# Editing a nanobody against RutR

The target is RutR, a helix-turn-helix transcriptional regulator from Pseudomonadota.

Target sequence: MFSRSKDAPVKKEPAAPAKARRTPSAATLKRRHRLVESKRTVILDAALQLFSRFGVHGTSLDQVASLADVSKTNLLYYFSTKDELYLSVLRQLLEVWLRPLRGFSAEQDPLQAIGDYIRIKLELSRDHPAESRLFCLEIVQGAPLLLKELQEPLRDLVESKVQVIQAWIDSGQLAAIEPHHLIFSLWATTQHYADFASQVAAVTGKGLSDPVFFQEVLENVRGLILNGLRPRPAA

The site is mostly helical. It combines hydrophobic target residues, including Leu44, Leu48, Leu93, Val96 and Leu124, with charged ones such as Asp45, Arg99, Glu123, Arg126 and Asp127. His128 lies in an adjoining loop.

The binder is a 114-residue nanobody whose starting form cannot be placed reliably on the target.

Starting sequence: QVQLVESGGGLVQAGGSLRLSCAASGSDLRFYSTGWYRQAPGKQRELVAAIYIFGGTDYADSVKGRFTLSRDNAKNTVYLQMNSLKPEDTAVYYCNVGKVDDYWGQGTQVTVSS

Modelled complex:
């Protein structure tokens, strides 16, 4: 099918002739797996859109199935309940929000890495405020569905990046700080502008969608955090 | 500021194939929904294909089975593989990165001769 074949679907599909019905080829089984994973991902994206706009209680599985262009029966093959679907959305959202933190490595210049991290987190707060609030609502309620994801995959990632931050401190590239509190401060200061955007708007009349305000926030949050992290001469 | 550069358009005979590319700078496409739209002369711009944040794809009925959208995260690029092209696919194709801000590329012409 593709004259310059690549990732997906066309030509390479062996036909499913009557004789091959008994034992599908390896290529046929691989295509079936890709189709199943593709449908699951489409359902998750539809659910994210609806949950972020209307909340979990304001969204039905019928609405998700309709937006995903699948039958409700097909949706239920992947997700038995709305809570399972919601948890799966939250897991995937956590993965997206953690990608910038995964980028920390000991070989980077730490002030530049942290400064870039602040910018990326503020861009996420500007561009995905409803998704951030969906995640925040789960957390402030005590993470009734997401707690295991926080206690294991999140903890494991944070511990690995605590080691990176500690290496920066040990090499004299950062001022001493307890690394968990640095990470929590980075999250708190950047996510505030999404999770509490109504408070920011009530107090200032502005939000991150205003480019002048965005730049002001970026400069001030970077300044506050990075000035506290600059290594100091020995006393 | 996001910058989008489309490429890969051109003239092709019916039944042929093209691959469109949309390279982004100033933003990481992994955090955004990305879409391809097209506009034929005298017609409204219509959605052709979209790839969403989690990687789910959606296609206009007129292109299902013929067009495939993919994302290369390392190159920060979205591709539209267009197979079995028809004269009705003739249009300017635009890349869009949007949810909060609508960023559009300059467009790339696709012409399918009969």
């Amino acid at each position: 099918m593709f004259s310059r074949s690549k990732d997906a679907p066309v030509k390479k599909e062996p036909a499913a002739p009557a004789k091959a019905r008994r034992t599908p080829s390896a290529a046929t089984l691989k295509r079936r797996h890709r189709l199943v994973e593709s449908k699951r991902t489409v359902i998750l994206d539809a659910a994210l859109q609806l949950f972020s706009r209307f909340g979990v209680h304001g969204t039905s599985l019928d609405q998700v199935a309709s937006l995903a262009d699948v039958s409700k029966t097909n949706l239920l093959y992947y997700f038995s309940t709305k809570d399972e679907l919601y948890l799966s959305v939250l897991r995937q959202l956590l993965e997206v929000w953690l990608r910038p933190l995964r980028g920390f490595s000991a070989e980077q210049d730490p002030l530049q890495a942290i400064g870039d991290y602040i910018r990326i987190k503020l861009e996420l707060s500007r561009d995905h405020p409803a998704e951030s609030r969906l995640f925040c609502l789960e957390i402030v309620q005590g993470a009734p569905l997401l707690l295991k994801e926080l206690q294991e995959p999140l903890r494991d990632l944070v511990e690995s990046k605590v080691q990176v931050i500690q290496a920066w401190i040990d090499s004299g590239q950062l001022a001493a700080i307890e690394p968990h509190h640095l990470i929590f401060s980075l999250w708190a200061t950047t996510q505030h502008y999404a999770d509490f955007a109504s408070q920011v708007a009530a107090v200032t009349g502005k939000g991150l969608s205003d480019p002048v305000f965005f730049q002001e926030v970026l400069e001030n949050v970077r300044g506050l955090i990075l000035n506290g992290l600059r290594p100091r001469p020995a006393a | 500021q996001v910058q989008l550069v489309e490429s890969g358009g051109g003239l092709v005979q019916a039944g042929g194939s093209l691959r469109l590319s949309c390279a982004a700078s100033g933003s990481d496409l992994r955090f955004y929904s990305t879409g391809w739209y097209r506009q034929a002369p005298g017609k409204q711009r219509e959605l052709v294909a979209a790839i969403y944040i989690f990687g789910g794809t959606d296609y206009a009925d007129s292109v299902k089975g013929r067009f495939t959208l993919s994302r290369d995260n390392a190159k920060n690029t979205v591709y539209l593989q267009m197979n079995s092209l028809k004269p009705e696919d003739t249009a300017v194709y635009y890349c869009n990165v949007g949810k909060v801000d609508d960023y559009w590329g300059q467009g790339t012409q696709v012409t399918v001769s009969s």

All structures and binding outcomes here are computed, and none is measured. Residues are numbered sequentially along each chain, without an antibody numbering scheme. Edits always refer to the binder, and each design is built from, and compared with, the best design so far.

## Design 1: Arg30→Glu

Problem: Does Arg30→Glu impair binding to the target?

Solution: No, it is predicted to improve binding. The nanobody now takes up a defined position, with Glu30 in CDR1 forming a salt bridge to target Arg99. The original arginine would plausibly repel that residue, so reversing the charge may both remove a penalty and add an attraction. The edit is carried forward.

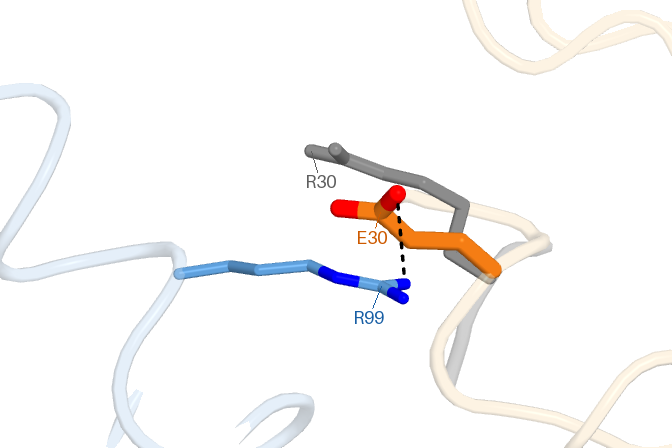
Arg30→Glu beside target Arg99, with the old side chain gray, the new one orange and the target blue. Only one of the repeated predictions is pictured each time, with dashes for its possible hydrogen bonds; only those that persist from model to model count as bonds in the text.

## Design 2: Tyr32→Leu and Phe54→Arg

Problem: Can Tyr32→Leu with Phe54→Arg be regarded as beneficial?

Solution: No, the pair is predicted to be strongly detrimental and is dropped. Before editing, Tyr32 in CDR1 hydrogen-bonds to target Asp127 and rests against His128, while Phe54 in CDR2 lies among target Leu44, Leu48, Leu93 and Val96. Afterwards, no reliable placement emerges. Leucine cannot supply the side-chain hydrogen bond, and arginine brings charge into a greasy patch. Either could be responsible.

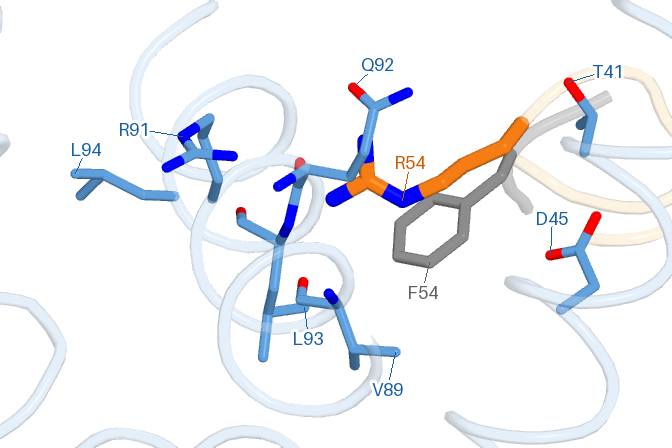
Phe54→Arg, laid onto the earlier design's pose, near target Asp45, Val89, Gln92 and Leu93.

## Design 3: Gly56→Asn and Asn96→Arg

Problem: Is the nanobody a worse binder after Gly56→Asn and Asn96→Arg?

Solution: Yes, its predicted binding is far worse, and neither edit is kept. The backbone of Gly56 in CDR2 hydrogen-bonds to target Asp45, whereas Asn96 in CDR3 only brushes target Phe2. The edited nanobody has no settled position. Glycine may permit a tight turn that a side chain disturbs, though the arginine could also contribute.

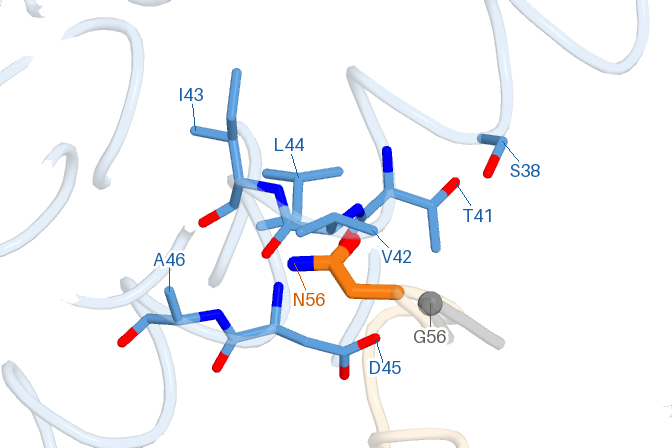
Gly56→Asn, laid onto the earlier design's pose, near target Thr41, Val42 and Asp45.

## Design 4: Tyr32→Phe and Asp58→Ile

Problem: Is the design with Tyr32→Phe and Asp58→Ile likely to gain or lose affinity?

Solution: It is predicted to lose a great deal and is set aside. Phenylalanine retains the ring of Tyr32 but lacks the hydroxyl suited to bonding with target Asp127. Isoleucine cannot reproduce the salt bridge from Asp58 in CDR2 to target Arg4. The complex becomes uncertain, and the two polar losses cannot be weighed separately.

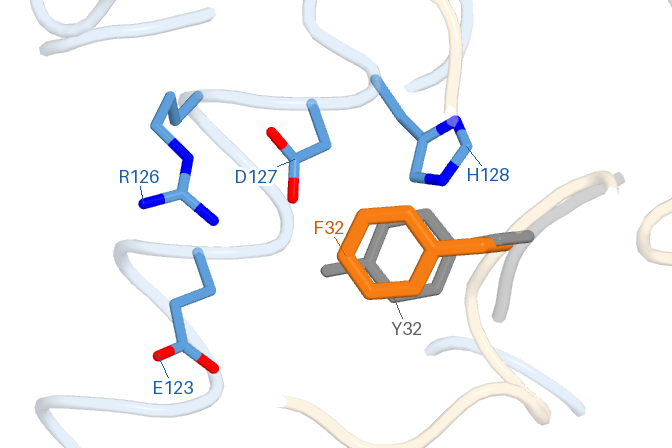
Tyr32→Phe near target Glu123, Arg126, Asp127 and His128.

## Design 5: Ser27→Tyr and Gly56→Pro

Problem: Would Ser27→Tyr and Gly56→Pro be worth keeping?

Solution: No, predicted binding declines sharply. Ser27 in CDR1 has no consistent partner, while Gly56 bonds to target Asp45 through its backbone. With both edited, the nanobody cannot be positioned dependably. Proline has no backbone NH to donate and restricts the loop's shape, which makes it the likelier cause, although it is not tested alone.

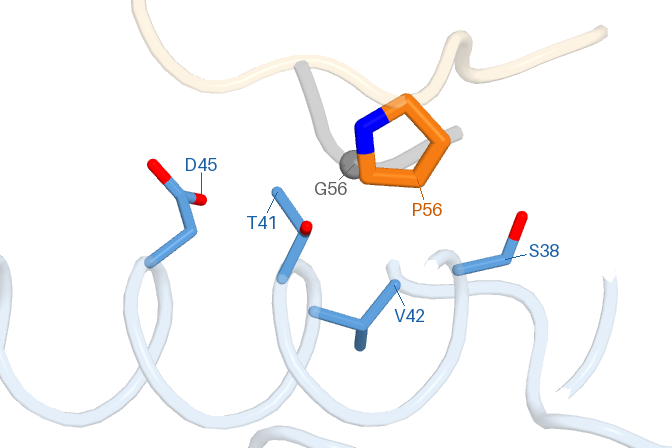
Gly56→Pro near target Ser38, Thr41, Val42 and Asp45.

## Design 6: Ile53→Leu and Thr57→Ile

Problem: Do Ile53→Leu and Thr57→Ile impair binding?

Solution: No, they improve predicted binding, and both CDR2 edits are carried forward. Leu53 preserves the backbone hydrogen bond to target Asp45 and the contact with Val96, and also reaches Leu48 and His128. Ile57, like the threonine, only grazes target Val42. Nearby, binder Phe54 gains target Val89, although binder Tyr32 loses His128 and binder Lys99 approaches the like-charged target Arg126. Fuller hydrophobic packing may explain the gain, but the credit belongs to the pair.

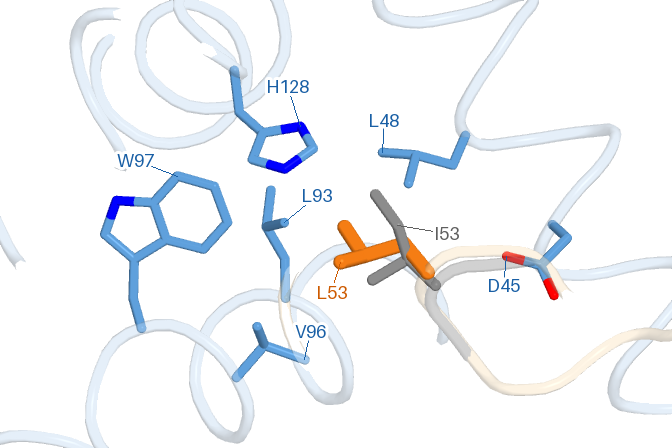
Ile53→Leu among target Asp45, Leu48, Val96 and His128.

## Design 7: Phe31→Val and Tyr52→Asp

Problem: Can Phe31→Val with Tyr52→Asp be considered beneficial?

Solution: No, the modelled effect is severely detrimental, so both are discarded. Phe31 in CDR1 nestles against target Val96, Arg99, Pro100 and Leu124, and Tyr52 in CDR2 leans on target Asp45. The edited design finds no convincing fit. Valine may be too short to fill the first patch, while aspartate would set one negative charge beside another.

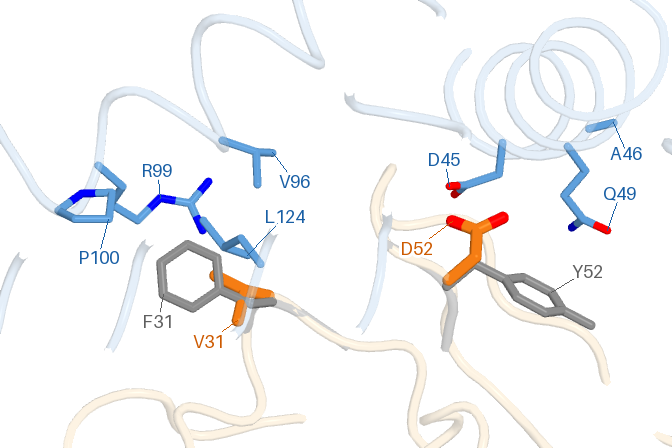
Phe31→Val and Tyr52→Asp, laid onto the earlier design's pose, near target Asp45, Val96, Arg99, Pro100 and Leu124.

## Design 8: Tyr32→Lys

Problem: Is the nanobody a worse binder after Tyr32→Lys?

Solution: No, it is predicted to bind about the same. Lysine replaces the hydrogen bond to target Asp127 with a salt bridge, but sits near target Arg126. Elsewhere, binder Lys99 leaves Arg126 and binder Asp28 nears target Glu123, exchanging one like-charge encounter for another. Attraction and repulsion may roughly cancel. Tyr32 stays.

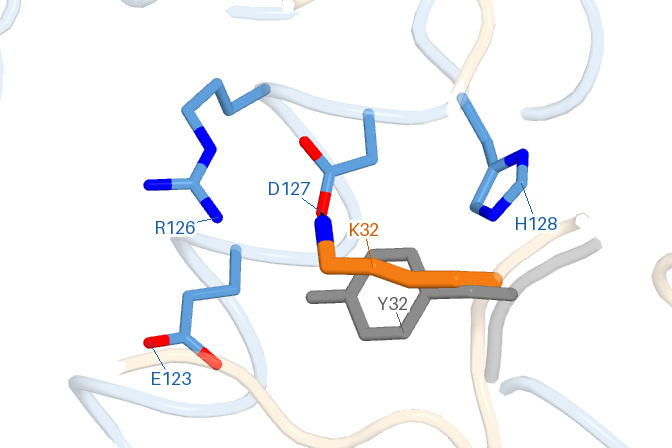
Tyr32→Lys near target Glu123, Arg126, Asp127 and His128.

## Design 9: Gly26→Glu and Asp101→Met

Problem: Are Gly26→Glu and Asp101→Met likely to raise or lower affinity?

Solution: They are predicted to lower it greatly and are not adopted. Gly26 in CDR1 skims target Glu123, whereas Glu26 makes a backbone hydrogen bond to target Arg119. In CDR3, Asp101 lightly touches target Ser209, and methionine adds only a faint contact with Pro211. These contacts do not explain so large a decline.

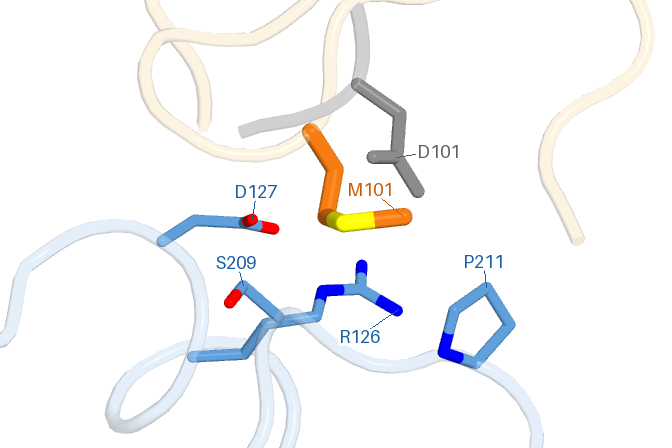
Asp101→Met near target Arg126, Asp127, Ser209 and Pro211.

## Design 10: Gly56→Asn and Val100→Phe

Problem: If Gly56→Asn and Val100→Phe were adopted, would they be worth keeping?

Solution: No, computed binding falls steeply. Gly56 bonds to target Asp45, and Val100 in CDR3 sits at the fringe of target Arg126, Asp127 and Ser209. After editing, the nanobody's position is unresolved. Phenylalanine may crowd that polar edge, but the recurring losses when Gly56 is replaced also implicate the CDR2 turn.

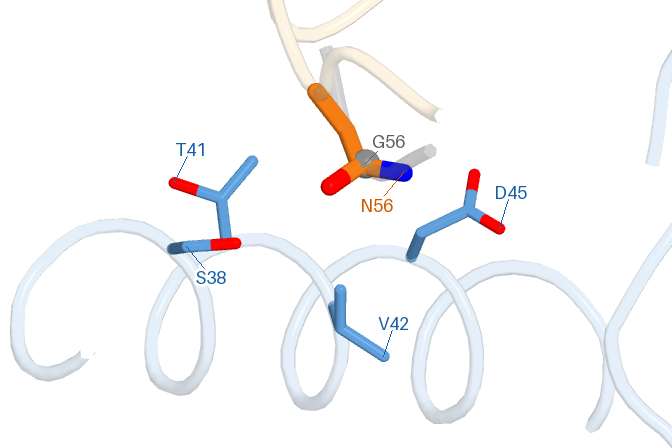
Gly56→Asn near target Ser38, Thr41, Val42 and Asp45.

## Design 11: Phe31→Tyr and Phe54→Leu

Problem: Do Phe31→Tyr and Phe54→Leu impair binding?

Solution: No, predicted binding is left essentially intact. Tyr31 trades target Val96 for Ile120 and keeps its backbone hydrogen bond to His128. Leu54 holds target Leu44, Asp45, Leu48 and Gln92 but no longer reaches Val89, Leu93 or Val96, and binder Leu53 loses Leu48. Both positions seem to tolerate other sizeable, largely nonpolar side chains, though opposing effects could be hidden. The best design so far is unchanged.

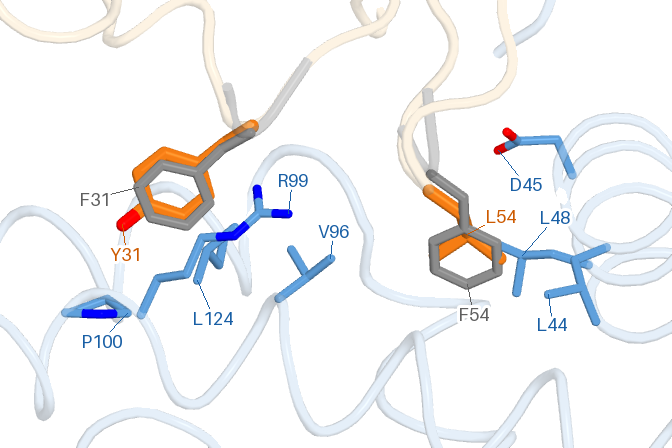
Phe54→Leu and Phe31→Tyr near target Leu44, Leu48, Val96, Arg99, Pro100 and Leu124.

## Design 12: Asp58→Thr and Val100→Ala

Problem: Can Asp58→Thr with Val100→Ala be regarded as beneficial?

Solution: Yes, the pair is predicted to be beneficial and is carried forward. Asp58 has no persistent target partner at this stage, and threonine just brushes target Val42. Alanine gives up the light contacts of Val100 with target Arg126, Asp127 and Ser209. Shedding an unpaired charge or easing crowding in CDR3 might help, but the contacts offer no clear explanation.

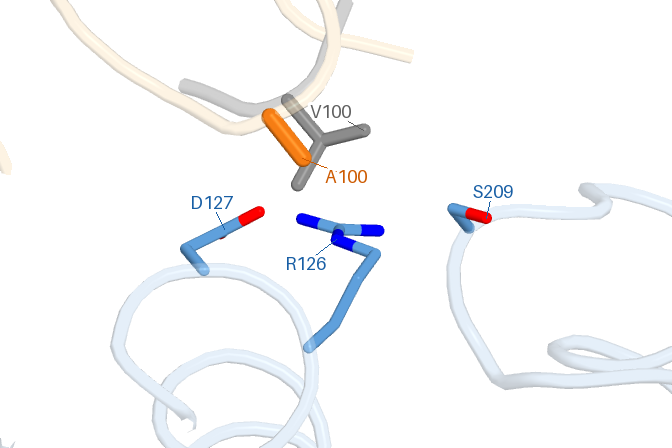
Val100→Ala near target Arg126, Asp127 and Ser209.

## Design 13: Phe31→Leu and Lys99→Arg

Problem: Is the nanobody a worse binder after Phe31→Leu and Lys99→Arg?

Solution: No, it is predicted to bind better, and both edits are carried forward. Leu31 loses target Ile120 but retains Val96, Arg99, Pro100, Leu124 and the backbone bond to His128. In CDR3, binder Lys99 pairs with target Asp127, whereas the new arginine pairs with Glu123. Both lie near target Arg126.

Binder Asp28 now forms a salt bridge to target Arg99, and binder Glu30 regains its own. The smaller leucine may let CDR1 settle closer, or the arginine may improve the charge pairing. Neither edit is isolated.

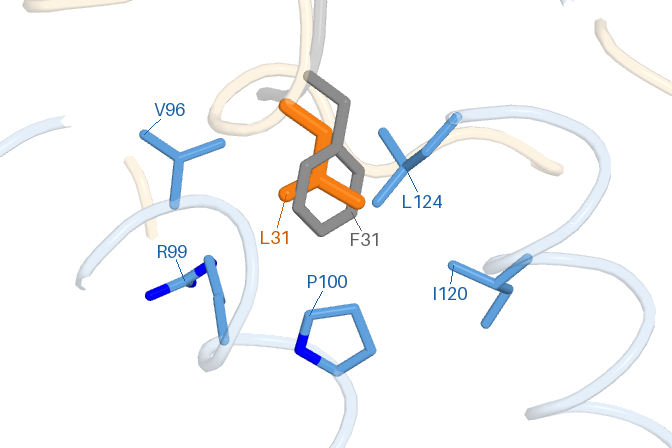
Phe31→Leu among target Val96, Arg99, Pro100, Ile120 and Leu124.

## Design 14: Tyr32→Trp and Arg99→Gln

Problem: Is the design with Tyr32→Trp and Arg99→Gln likely to gain or lose affinity?

Solution: A large loss is expected, so the pair is dropped. Trp32 still hydrogen-bonds to target Asp127 but loses His128. Binder Gln99 forfeits the salt bridge to target Glu123 and merely grazes Glu131. Binder Asp28 and Leu31 both disengage from target Arg99, and Leu31 also leaves Pro100. The larger ring may dislodge CDR1, and the missing charge may add to the cost.

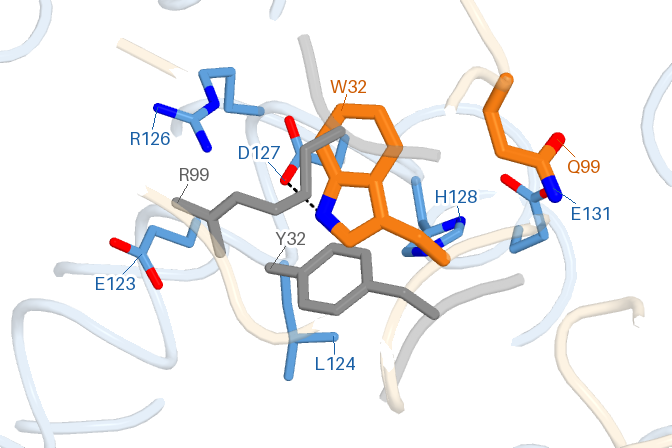
Tyr32→Trp and Arg99→Gln near target Glu123, Arg126, Asp127, His128 and Glu131.

## Design 15: Glu30→Gln

Problem: Would Glu30→Gln be worth keeping?

Solution: Not especially, since predicted binding barely changes. Glutamine still lies against target Arg99 but cannot form the salt bridge. That bridge therefore seems dispensable here, perhaps because binder Asp28 pairs with the same arginine. The earlier benefit of Arg30→Glu may owe much to removing a positive charge. Glu30 stays.

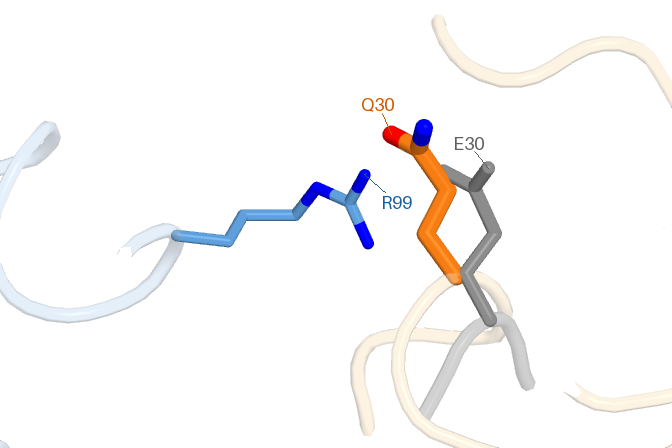
Glu30→Gln beside target Arg99.

## Design 16: Gly55→Ser and Asp101→Ser

Problem: Do Gly55→Ser and Asp101→Ser impair binding?

Solution: Yes, predicted binding is badly impaired, and both are discarded. In CDR2, the backbone hydrogen bond at position 55 moves from target Asp45 to Thr41, and serine presses against Leu44 and Asp45. Ser101 loses the salt bridge that Asp101 by now makes with target Arg126. The whole nanobody shifts, breaking the bridges from binder Asp28 and Glu30 to target Arg99. Crowding in CDR2 or the lost CDR3 anchor could each drive this movement.

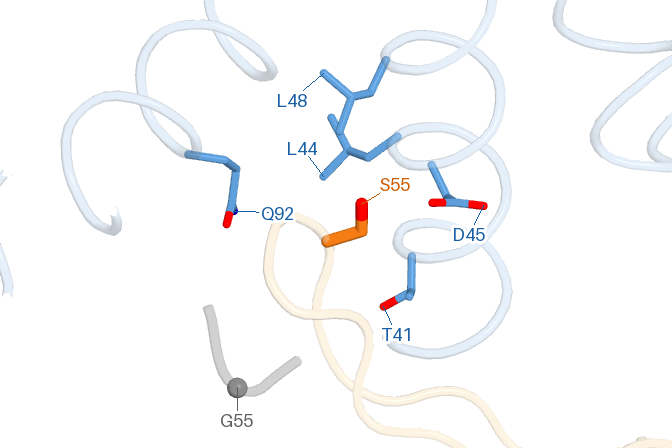
Gly55→Ser, with the old binder laid onto the new pose, near target Thr41, Leu44, Asp45 and Leu48.

## Design 17: Tyr32→Trp

Problem: Can Tyr32→Trp on its own be regarded as beneficial?

Solution: No, it is predicted to be highly detrimental, and Tyr32 stays. Tryptophan touches target Asp127 but loses the hydrogen bond and the His128 contact. Binder Asp28 separates from target Arg99, binder Leu31 from target Pro100, and binder Arg99 from target Glu123. Design 14 keeps the hydrogen bond and also fares badly, so excess bulk disturbing neighboring contacts fits both results better.

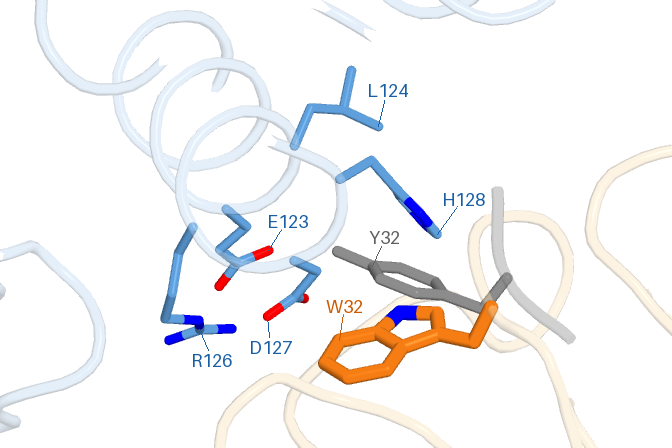
Tyr32→Trp near target Glu123, Leu124, Arg126, Asp127 and His128.

## The overall best design

Design 13 is the overall best, with a confidently modelled interface and far better predicted binding than the start. It carries Arg30→Glu, Phe31→Leu, Ile53→Leu, Thr57→Ile, Asp58→Thr, Lys99→Arg and Val100→Ala.

Final sequence: QVQLVESGGGLVQAGGSLRLSCAASGSDLELYSTGWYRQAPGKQRELVAAIYLFGGITYADSVKGRFTLSRDNAKNTVYLQMNSLKPEDTAVYYCNVGRADDYWGQGTQVTVSS

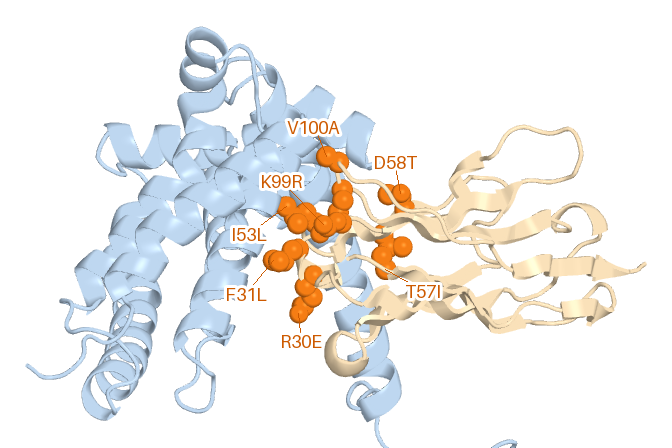
The whole final complex, with the target pale blue, the binder pale orange and the side chains that differ from the start as orange spheres.

## What RutR wants from a binder

In CDR2, the predictions favor hydrophobic side chains at 53 and 54, covering the target patch around Leu48 and Val96. The backbone from 53 to 56 hydrogen-bonds to target Asp45, with glycines at 55 and 56 probably shaping the turn.

In CDR1, they favor a sizeable nonpolar residue such as leucine at 31, against target Val96, Pro100 and Leu124. Position 32 suits a donor that fits beside target Asp127, with tyrosine and lysine comparable. Target Arg99 is best met by Asp28 and an acidic or neutral polar residue at 30.

In CDR3, the favored design pairs binder Arg99 with target Glu123 and binder Asp101 with target Arg126. Between them, the small Ala100 ends up against Arg126, with a backbone bond to target Asp127. Framework Lys64 adds a salt bridge to target Asp69.

The predictions argue most directly against arginine at 30 and tryptophan at 32. On the less certain evidence of paired edits, they also disfavor replacing Gly55, Gly56 or Asp101, placing an acid at 52 or arginine at 54, shrinking 31 to valine, and leaving 32 without a hydrogen-bond donor.